# Fitting a minibinder to a thioredoxin surface

How can a small helical protein cover exposed hydrocarbon without leaving the polar groups around it short of partners? This site, on a eukaryotic thioredoxin domain-containing protein, posed that problem by mixing aromatic and aliphatic side chains with charges and exposed loop backbone.

Target sequence: MGGCVGKVLLLFDQSRRDEEEKLDYKGGNVHIINSKEIWDQKIAEANRDGKTVVANFSASWCGPCRVIAPIYAEMSKTYPQLMFLTIDVDDLVDFSSSWDIRATPTFFFLKDGQQVDKLVGANKPELEKKVQAIANNS

Starting binder, 80 residues: EDLAEILLLAMRLAERRIRDRRERRKAFYRLFLYFANFFYYNNEDGNEDDDDDFYASNDRAIRRFYREYRRFMERDERDR

A model of the two together, with the target as the first chain:
Amino acid sequence: MGGCVGKVLLLFDQSRRDEEEKLDYKGGNVHIINSKEIWDQKIAEANRDGKTVVANFSASWCGPCRVIAPIYAEMSKTYPQLMFLTIDVDDLVDFSSSWDIRATPTFFFLKDGQQVDKLVGANKPELEKKVQAIANNS
Amino acid sequence: EDLAEILLLAMRLAERRIRDRRERRKAFYRLFLYFANFFYYNNEDGNEDDDDDFYASNDRAIRRFYREYRRFMERDERDR
């Protein structure tokens, strides 16, 4: 029992260290969502502009999230007709938990207030395919 | 190894030890996602097209863990 508790405490310690290794969206046009108010503002903006939203629910302590982040940032430059958001699940726990998230990252594709597609996990080829398909429908 | 039992123990410890409600709920959700990611990325068919089949195919420990996690979150909400 003591060894199991020790492993759990190491998970918390690892999570703390991973917060210092923030996800890298540098060079892209990714909007960081750290409040419900900013989320509402961005969704309304996208709906006014007729843009489909890609919403990336990610965590800084998540290795696959760190791997996909620069790829996501590059896509945000390649497809300016789409709005790219990232939600740090640690900053919006109750909001994030209301979404059907079974792994991080999870990407939701939203248009006119409705979810039109979803991708679970850091699957680069599938993310690229879905983003390209959505962009071509504009 | 019974990872689900270890993580449920961690949730009970967090419930008792973390007094700030926001930090406690953050801990519950991190533990949930850690478990969910572990199963997703260590399962060869974890990225199947049907998400309902994911829960069914790996199912008893995941369903029990998710049920208990929801109970922790609901109890914490009602204690506001």

Every structure here, and every gain, loss or tie, was computed rather than measured. Each variant was built on the baseline, the best design up to that point, and compared with it. Swaps always refer to binder residues.

## 1. Y41D

Tyr41, on the binder's second helix, rested against target Pro64 and hydrogen-bonded to the backbone of Thr104 and Ala122. With aspartate there, the design was expected to be a much weaker binder. No reliable complex emerged, probably because a short, charged side chain could neither cover the proline nor reach that backbone.

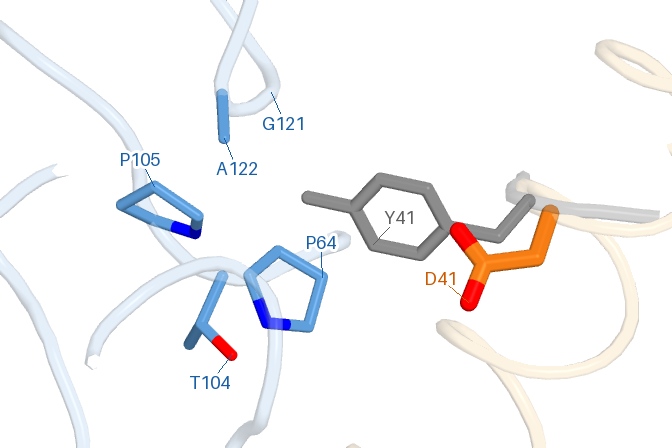
Y41D near target Pro64, Thr104 and Ala122, with the old side chain gray, the new one orange and target residues blue. These views use one predicted model apiece and draw its polar contacts as dashes; the description keeps to bonds found in a majority of the models.

## 2. L13F + R30E

Leu13, on the first helix, touched target Val5. Arg30, on the second, formed salt bridges with target Glu19 and Asp90, hydrogen-bonded to Ser15 and leaned on Trp61. Much weaker binding was expected, and the binder's placement became uncertain. Putting glutamate between acids was the likely culprit, though neither swap was tested alone.

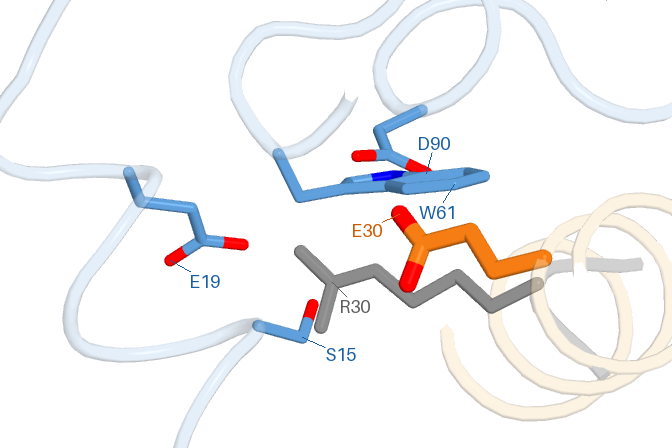
R30E laid onto the earlier design's pose, beside target Ser15, Glu19, Trp61 and Asp90.

## 3. L7D + Y41R

Leu7, on the first helix, had no lasting target contact, while Tyr41 joined target Pro64, Thr104 and Ala122. This pair was also expected to bind far more weakly, with no dependable pose. Arginine may have been a poor substitute for the ring, or Asp7 may have unsettled its helix.

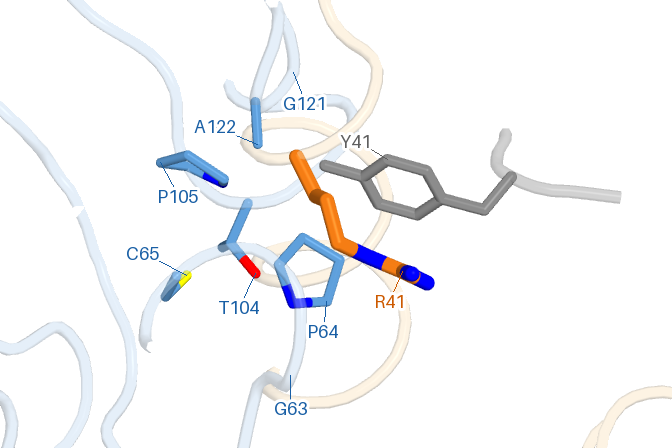
Y41R laid onto the earlier design's pose, near target Pro64, Thr104 and Ala122.

## 4. L33F + A36F

On the second helix, Leu33 nestled against target Trp61, Val89 and Thr104, and Ala36 grazed Arg102. The variant was expected to be a weaker binder. It could not be placed with confidence, perhaps because the added rings crowded a closely fitting helix face.

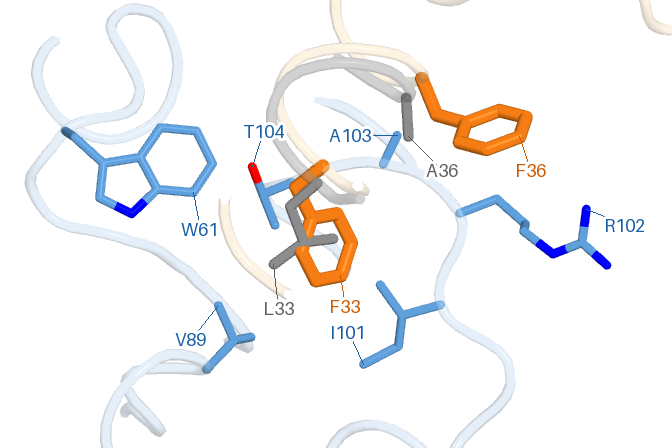
L33F + A36F near target Trp61, Val89, Arg102 and Thr104.

## 5. Y29L

Tyr29, on the second helix, lay against target Val89, Val93, Ser96 and Ser97 and hydrogen-bonded to Ser96's backbone. Leucine was expected to make a much stronger binder, and this became the baseline.

Leu29 kept the valines and gave up the serines. Binder Leu33 traded target Val89 for Ala103, while binder Phe32 reached Arg102 and Tyr41 settled against Thr104. The smaller side chain apparently suited the valines and let the helix seat better along the target's loop.

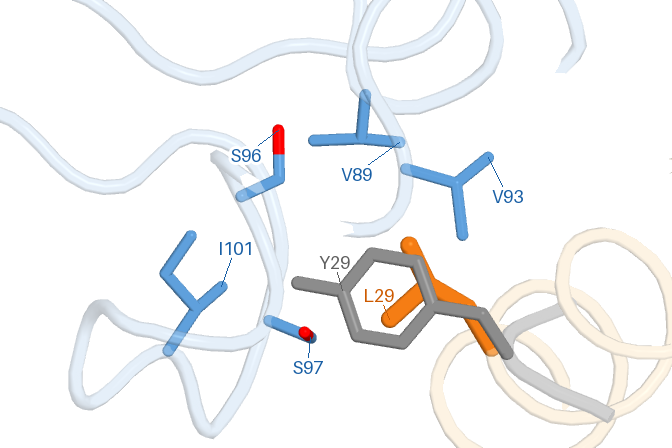
Y29L beside target Val89, Val93, Ser96 and Ser97.

## 6. R25K + Y41T

Arg25, on the second helix, paired with target Asp94. Tyr41 now touched target Pro64, Thr104 and Gly121, with its backbone bonds intact. Predicted binding fell sharply, and no trustworthy pose remained. Lysine preserved the charge, so suspicion fell on losing the tyrosine ring, as in the other position 41 variants.

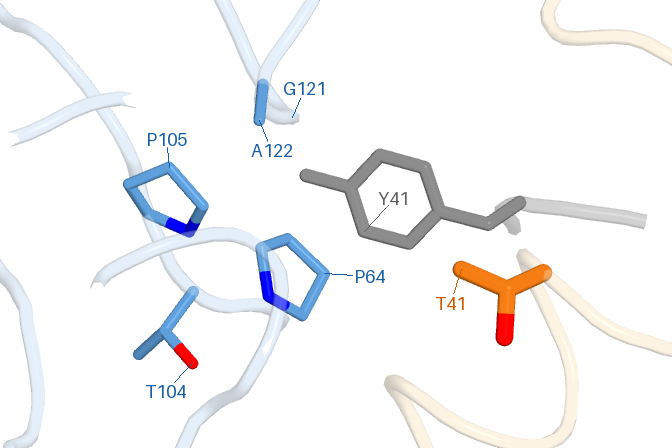
Y41T near target Pro64, Thr104, Gly121 and Ala122.

## 7. R17G

Arg17, on the first helix, made no persistent target contact. The glycine variant was expected to bind about equally well, and the baseline stayed. Gly17 also touched nothing on the target, although binder Tyr34 picked up Ser15. This position seemed to contribute little.

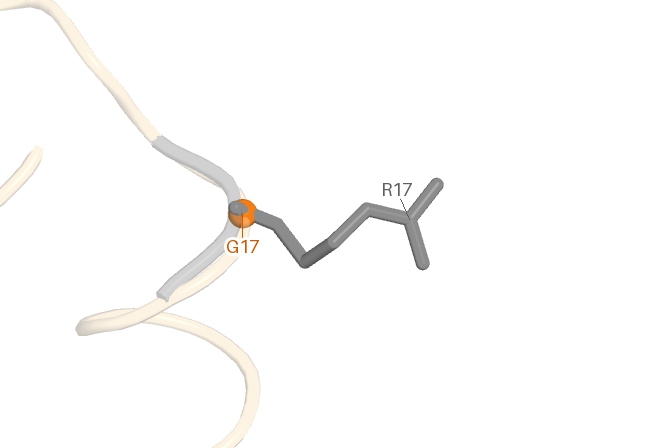
R17G, with the old binder laid onto the new pose and no target residue close enough to draw.

## 8. Y66F

Tyr66, on the third helix, lay against target Arg102. Removing its hydroxyl was expected to give a far weaker binder. Phe66 still met Arg102, but binder Phe32, Leu33 and Tyr41 lost their newly gained contacts with target Arg102, Ala103 and Thr104. The hydroxyl may have supported that seating, though the contacts did not show how.

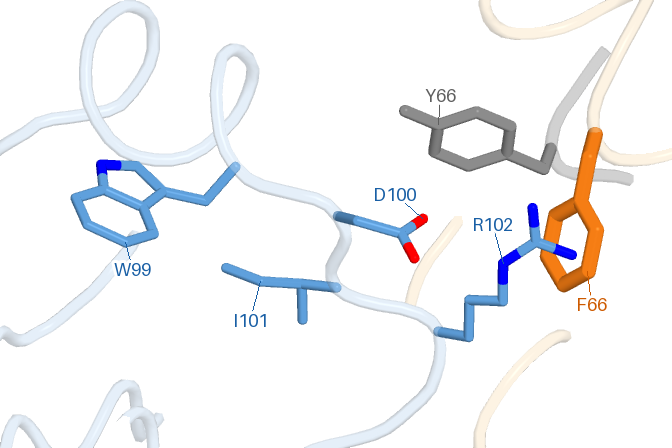
Y66F beside target Trp99, Asp100, Ile101 and Arg102.

## 9. L13F + A27Q

In this baseline Leu13 touched target Leu9, and Ala27, on the second helix, sat against Phe12. Together the swaps were expected to weaken binding greatly. Phe13 reached both Val5 and Leu9, but Gln27 only brushed Phe12, and binder Phe32 and Leu33 let go of target Arg102 and Ala103. Extra bulk at either position may have displaced the second helix.

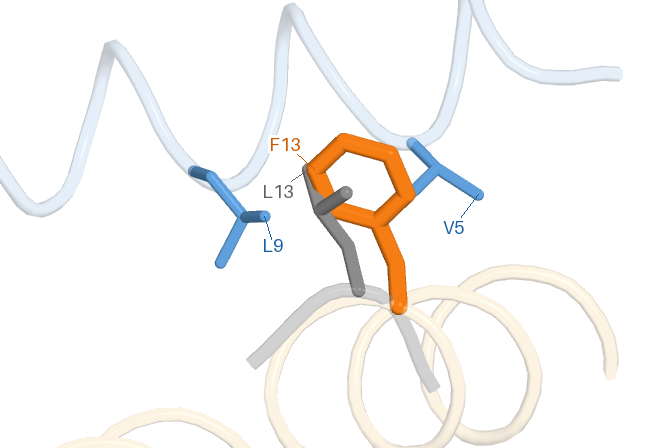
L13F beside target Val5 and Leu9.

## 10. Y34E + Y69W

Tyr34, on the second helix, contacted target Leu11 and Trp61, while Tyr69, on the third, skimmed Ser97. A weaker binder was expected. Trp69 pressed closer to Ser97, and Glu34 kept only Trp61. Binder Ala27 and Leu31 left target Phe12, which Leu13 picked up, and binder Arg30 exchanged its Asp90 salt bridge for Glu20. Glutamate plausibly suited the greasy patch less well, but the swaps were not separated.

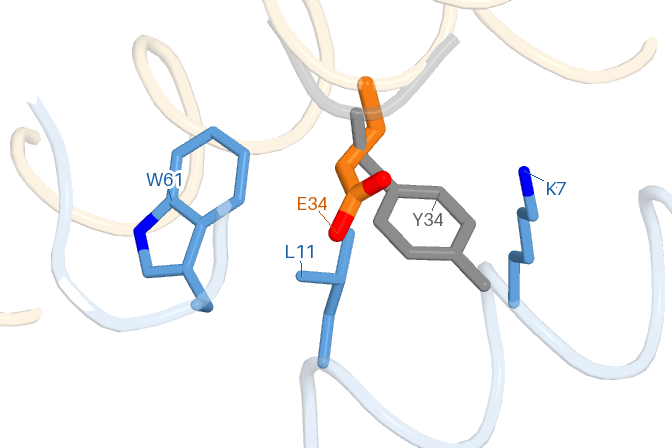
Y34E near target Lys7, Leu11 and Trp61.

## 11. A36M

Ala36 made only glancing contact with target Arg102. Methionine was expected to leave the design a much weaker binder. Met36 lay against Arg102, but binder Tyr66 lost that partner and Leu33 lost target Ala103. Like phenylalanine earlier, it may have taken up room its neighbours needed.

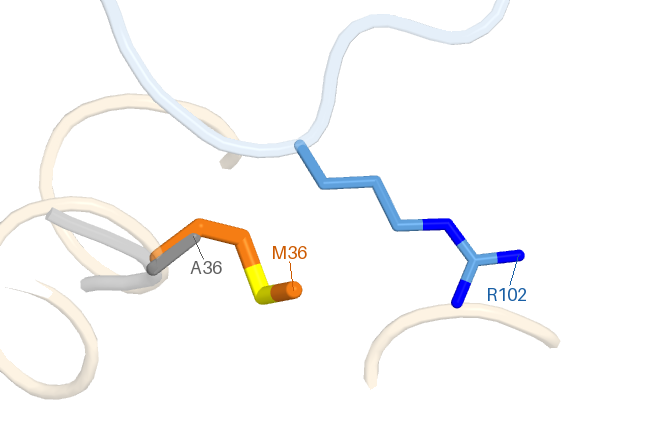
A36M beside target Arg102.

## 12. L29N + R30H

Leu29 covered target Val89 and Val93. Arg30 bridged target Glu19 and Asp90 and touched Phe12, Trp61 and the like-charged Arg16. Expected binding dropped steeply, and the model found no convincing arrangement. Either swap could have done it: asparagine is polar for a valine patch, and histidine is shorter than arginine and mostly uncharged.

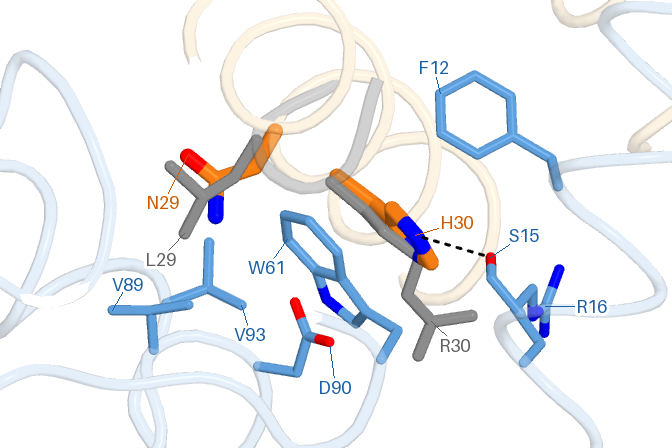
L29N + R30H near target Phe12, Trp61, Val89, Asp90 and Val93.

## 13. I62V

Ile62, on the third helix, just reached target Arg102. Trimming it to valine was expected to produce a far weaker binder. Val62 had no stable target contact, and binder Leu33 and Tyr41 stopped resting on target Ala103 and Thr104. Such a slight direct contact hardly explained the drop, so isoleucine may have braced the binder's own helices.

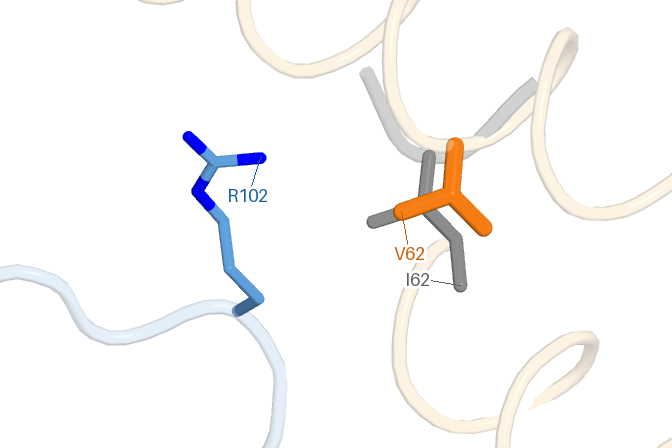
I62V near target Arg102.

## 14. Y69G

Tyr69 lightly touched target Ser97. The glycine version was expected to be a weaker binder. Gly69 lost that touch, and although binder Tyr66 and Arg70 gained hydrogen bonds to the target's backbone, Phe32, Leu33 and Tyr34 parted from target Arg102, Ala103 and Trp61. Glycine may have loosened the third helix and its support for the second.

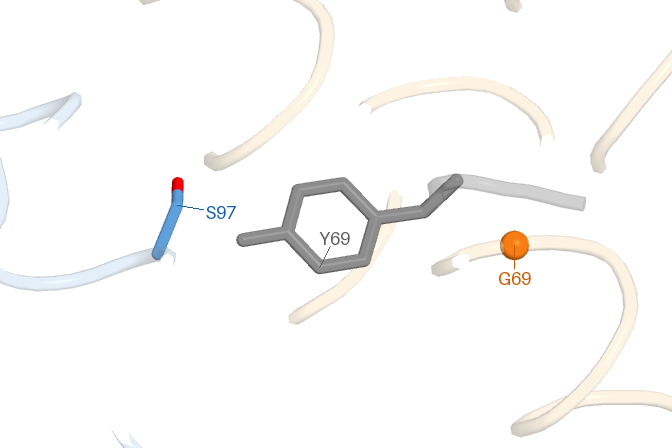
Y69G near target Ser97.

## 15. R63E + R70K

On the third helix, Arg63 grazed target Arg102, and Arg70 hydrogen-bonded to the backbone of Ser97. This variant was expected to be a stronger binder and became the baseline.

Glu63 formed a salt bridge with Arg102 and Lys70 kept the backbone bond, while binder Tyr34 and Tyr41 stopped resting on target Trp61 and Thr104. Replacing a like charge with an opposite one was the likeliest benefit, though it was never isolated.

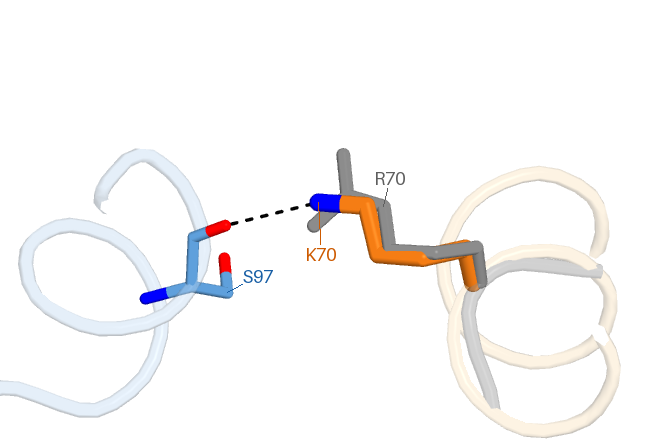
R70K beside target Ser97.

## 16. A36M

Ala36 still only skimmed target Arg102, now paired with binder Glu63. On this baseline too, methionine was expected to make a much weaker binder. Met36 met Arg102, binder Phe32 lost it, and binder Leu33 shifted from target Ala103 to Ile101. The repeat strengthened the case for crowding.

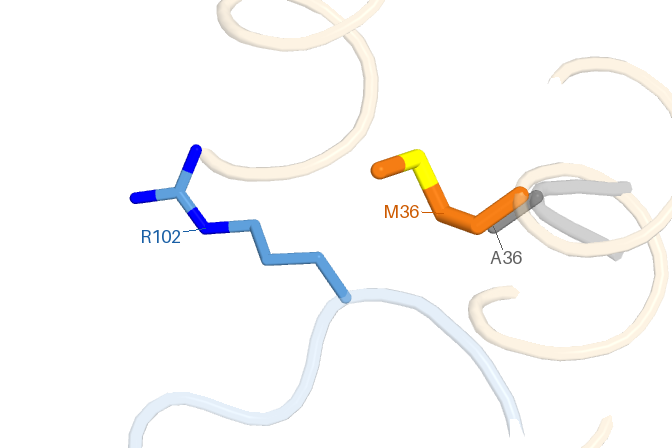
A36M on the updated baseline, beside target Arg102.

## 17. Y40R

Tyr40, on the second helix, covered target Ala103, Val120 and Gly121 and hydrogen-bonded to Val120's backbone. With arginine, weaker binding was expected. Arg40 held Val120, including the bond, but missed Ala103 and Gly121, while binder Leu31 and Phe35 left target Phe12 and Val8. A broad ring probably covered these small residues better.

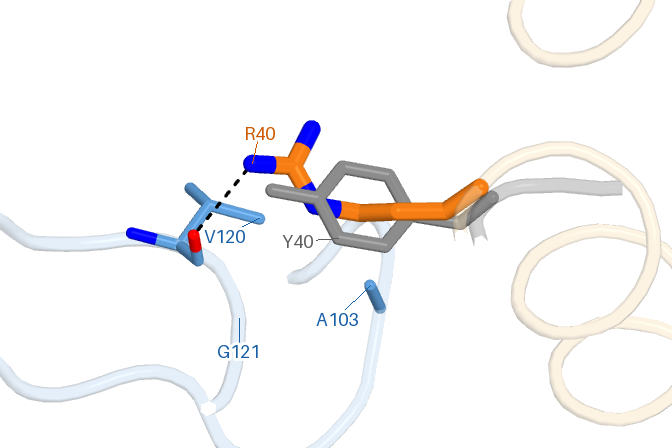
Y40R beside target Ala103, Val120 and Gly121.

## 18. L9R + N37Q

Leu9, on the first helix, touched target Val5. Asn37, on the second, hydrogen-bonded to both the backbone and side chain of target Thr104. The pair was expected to yield a far weaker binder. Arg9 had no lasting contact, Gln37 merely brushed target Trp61 through Pro64, and binder Arg30 lost its Glu19 salt bridge. Glutamine may have been too long for Thr104, and arginine too polar for Val5.

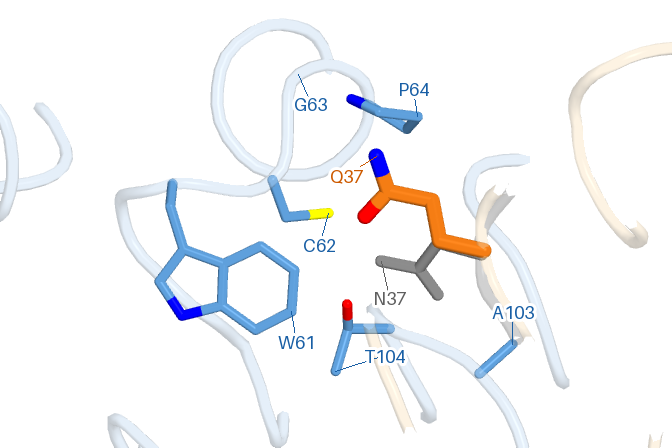
N37Q near target Trp61, Cys62, Pro64 and Thr104.

## What this target wants

The best design was variant 15, carrying Y29L + R63E + R70K. It had a confidently modelled interface and was expected to be a much stronger binder than the start.

Final sequence: EDLAEILLLAMRLAERRIRDRRERRKAFLRLFLYFANFFYYNNEDGNEDDDDDFYASNDRAIERFYREYKRFMERDERDR

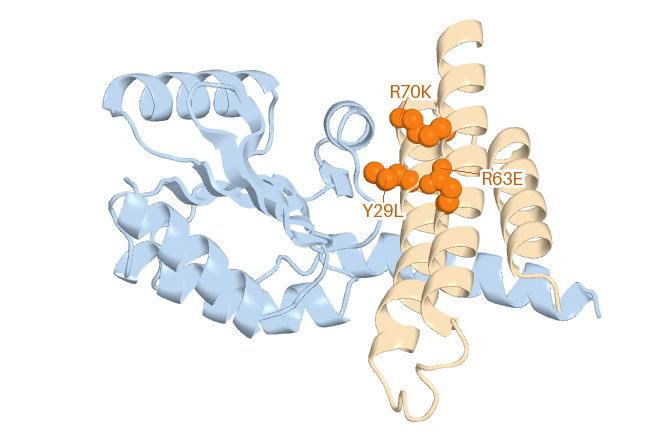
The final complex, with the target pale blue, the binder pale orange and side chains changed from the start as orange spheres.

The predictions favored an interface carried by the binder's second helix: leucine at 29 against target Val89 and Val93, leucine at 33 by Trp61, and tyrosines at 40 and 41 covering the surface around Gly121 and Pro64 while bonding to its backbone. On the less direct evidence of paired swaps, they also favored arginine at 30 between target Glu19 and Asp90, asparagine at 37 facing Thr104, and an acid at 63 opposite Arg102.

Around target Arg102, the models preferred a small alanine at binder position 36, with Ile62 and Tyr66 left intact. They disfavored bulk at 36, charges in place of Tyr40 or Tyr41, and glycine at 69. Above all, a new local contact was seldom worth unseating the second helix from the target's Arg102–Thr104 loop.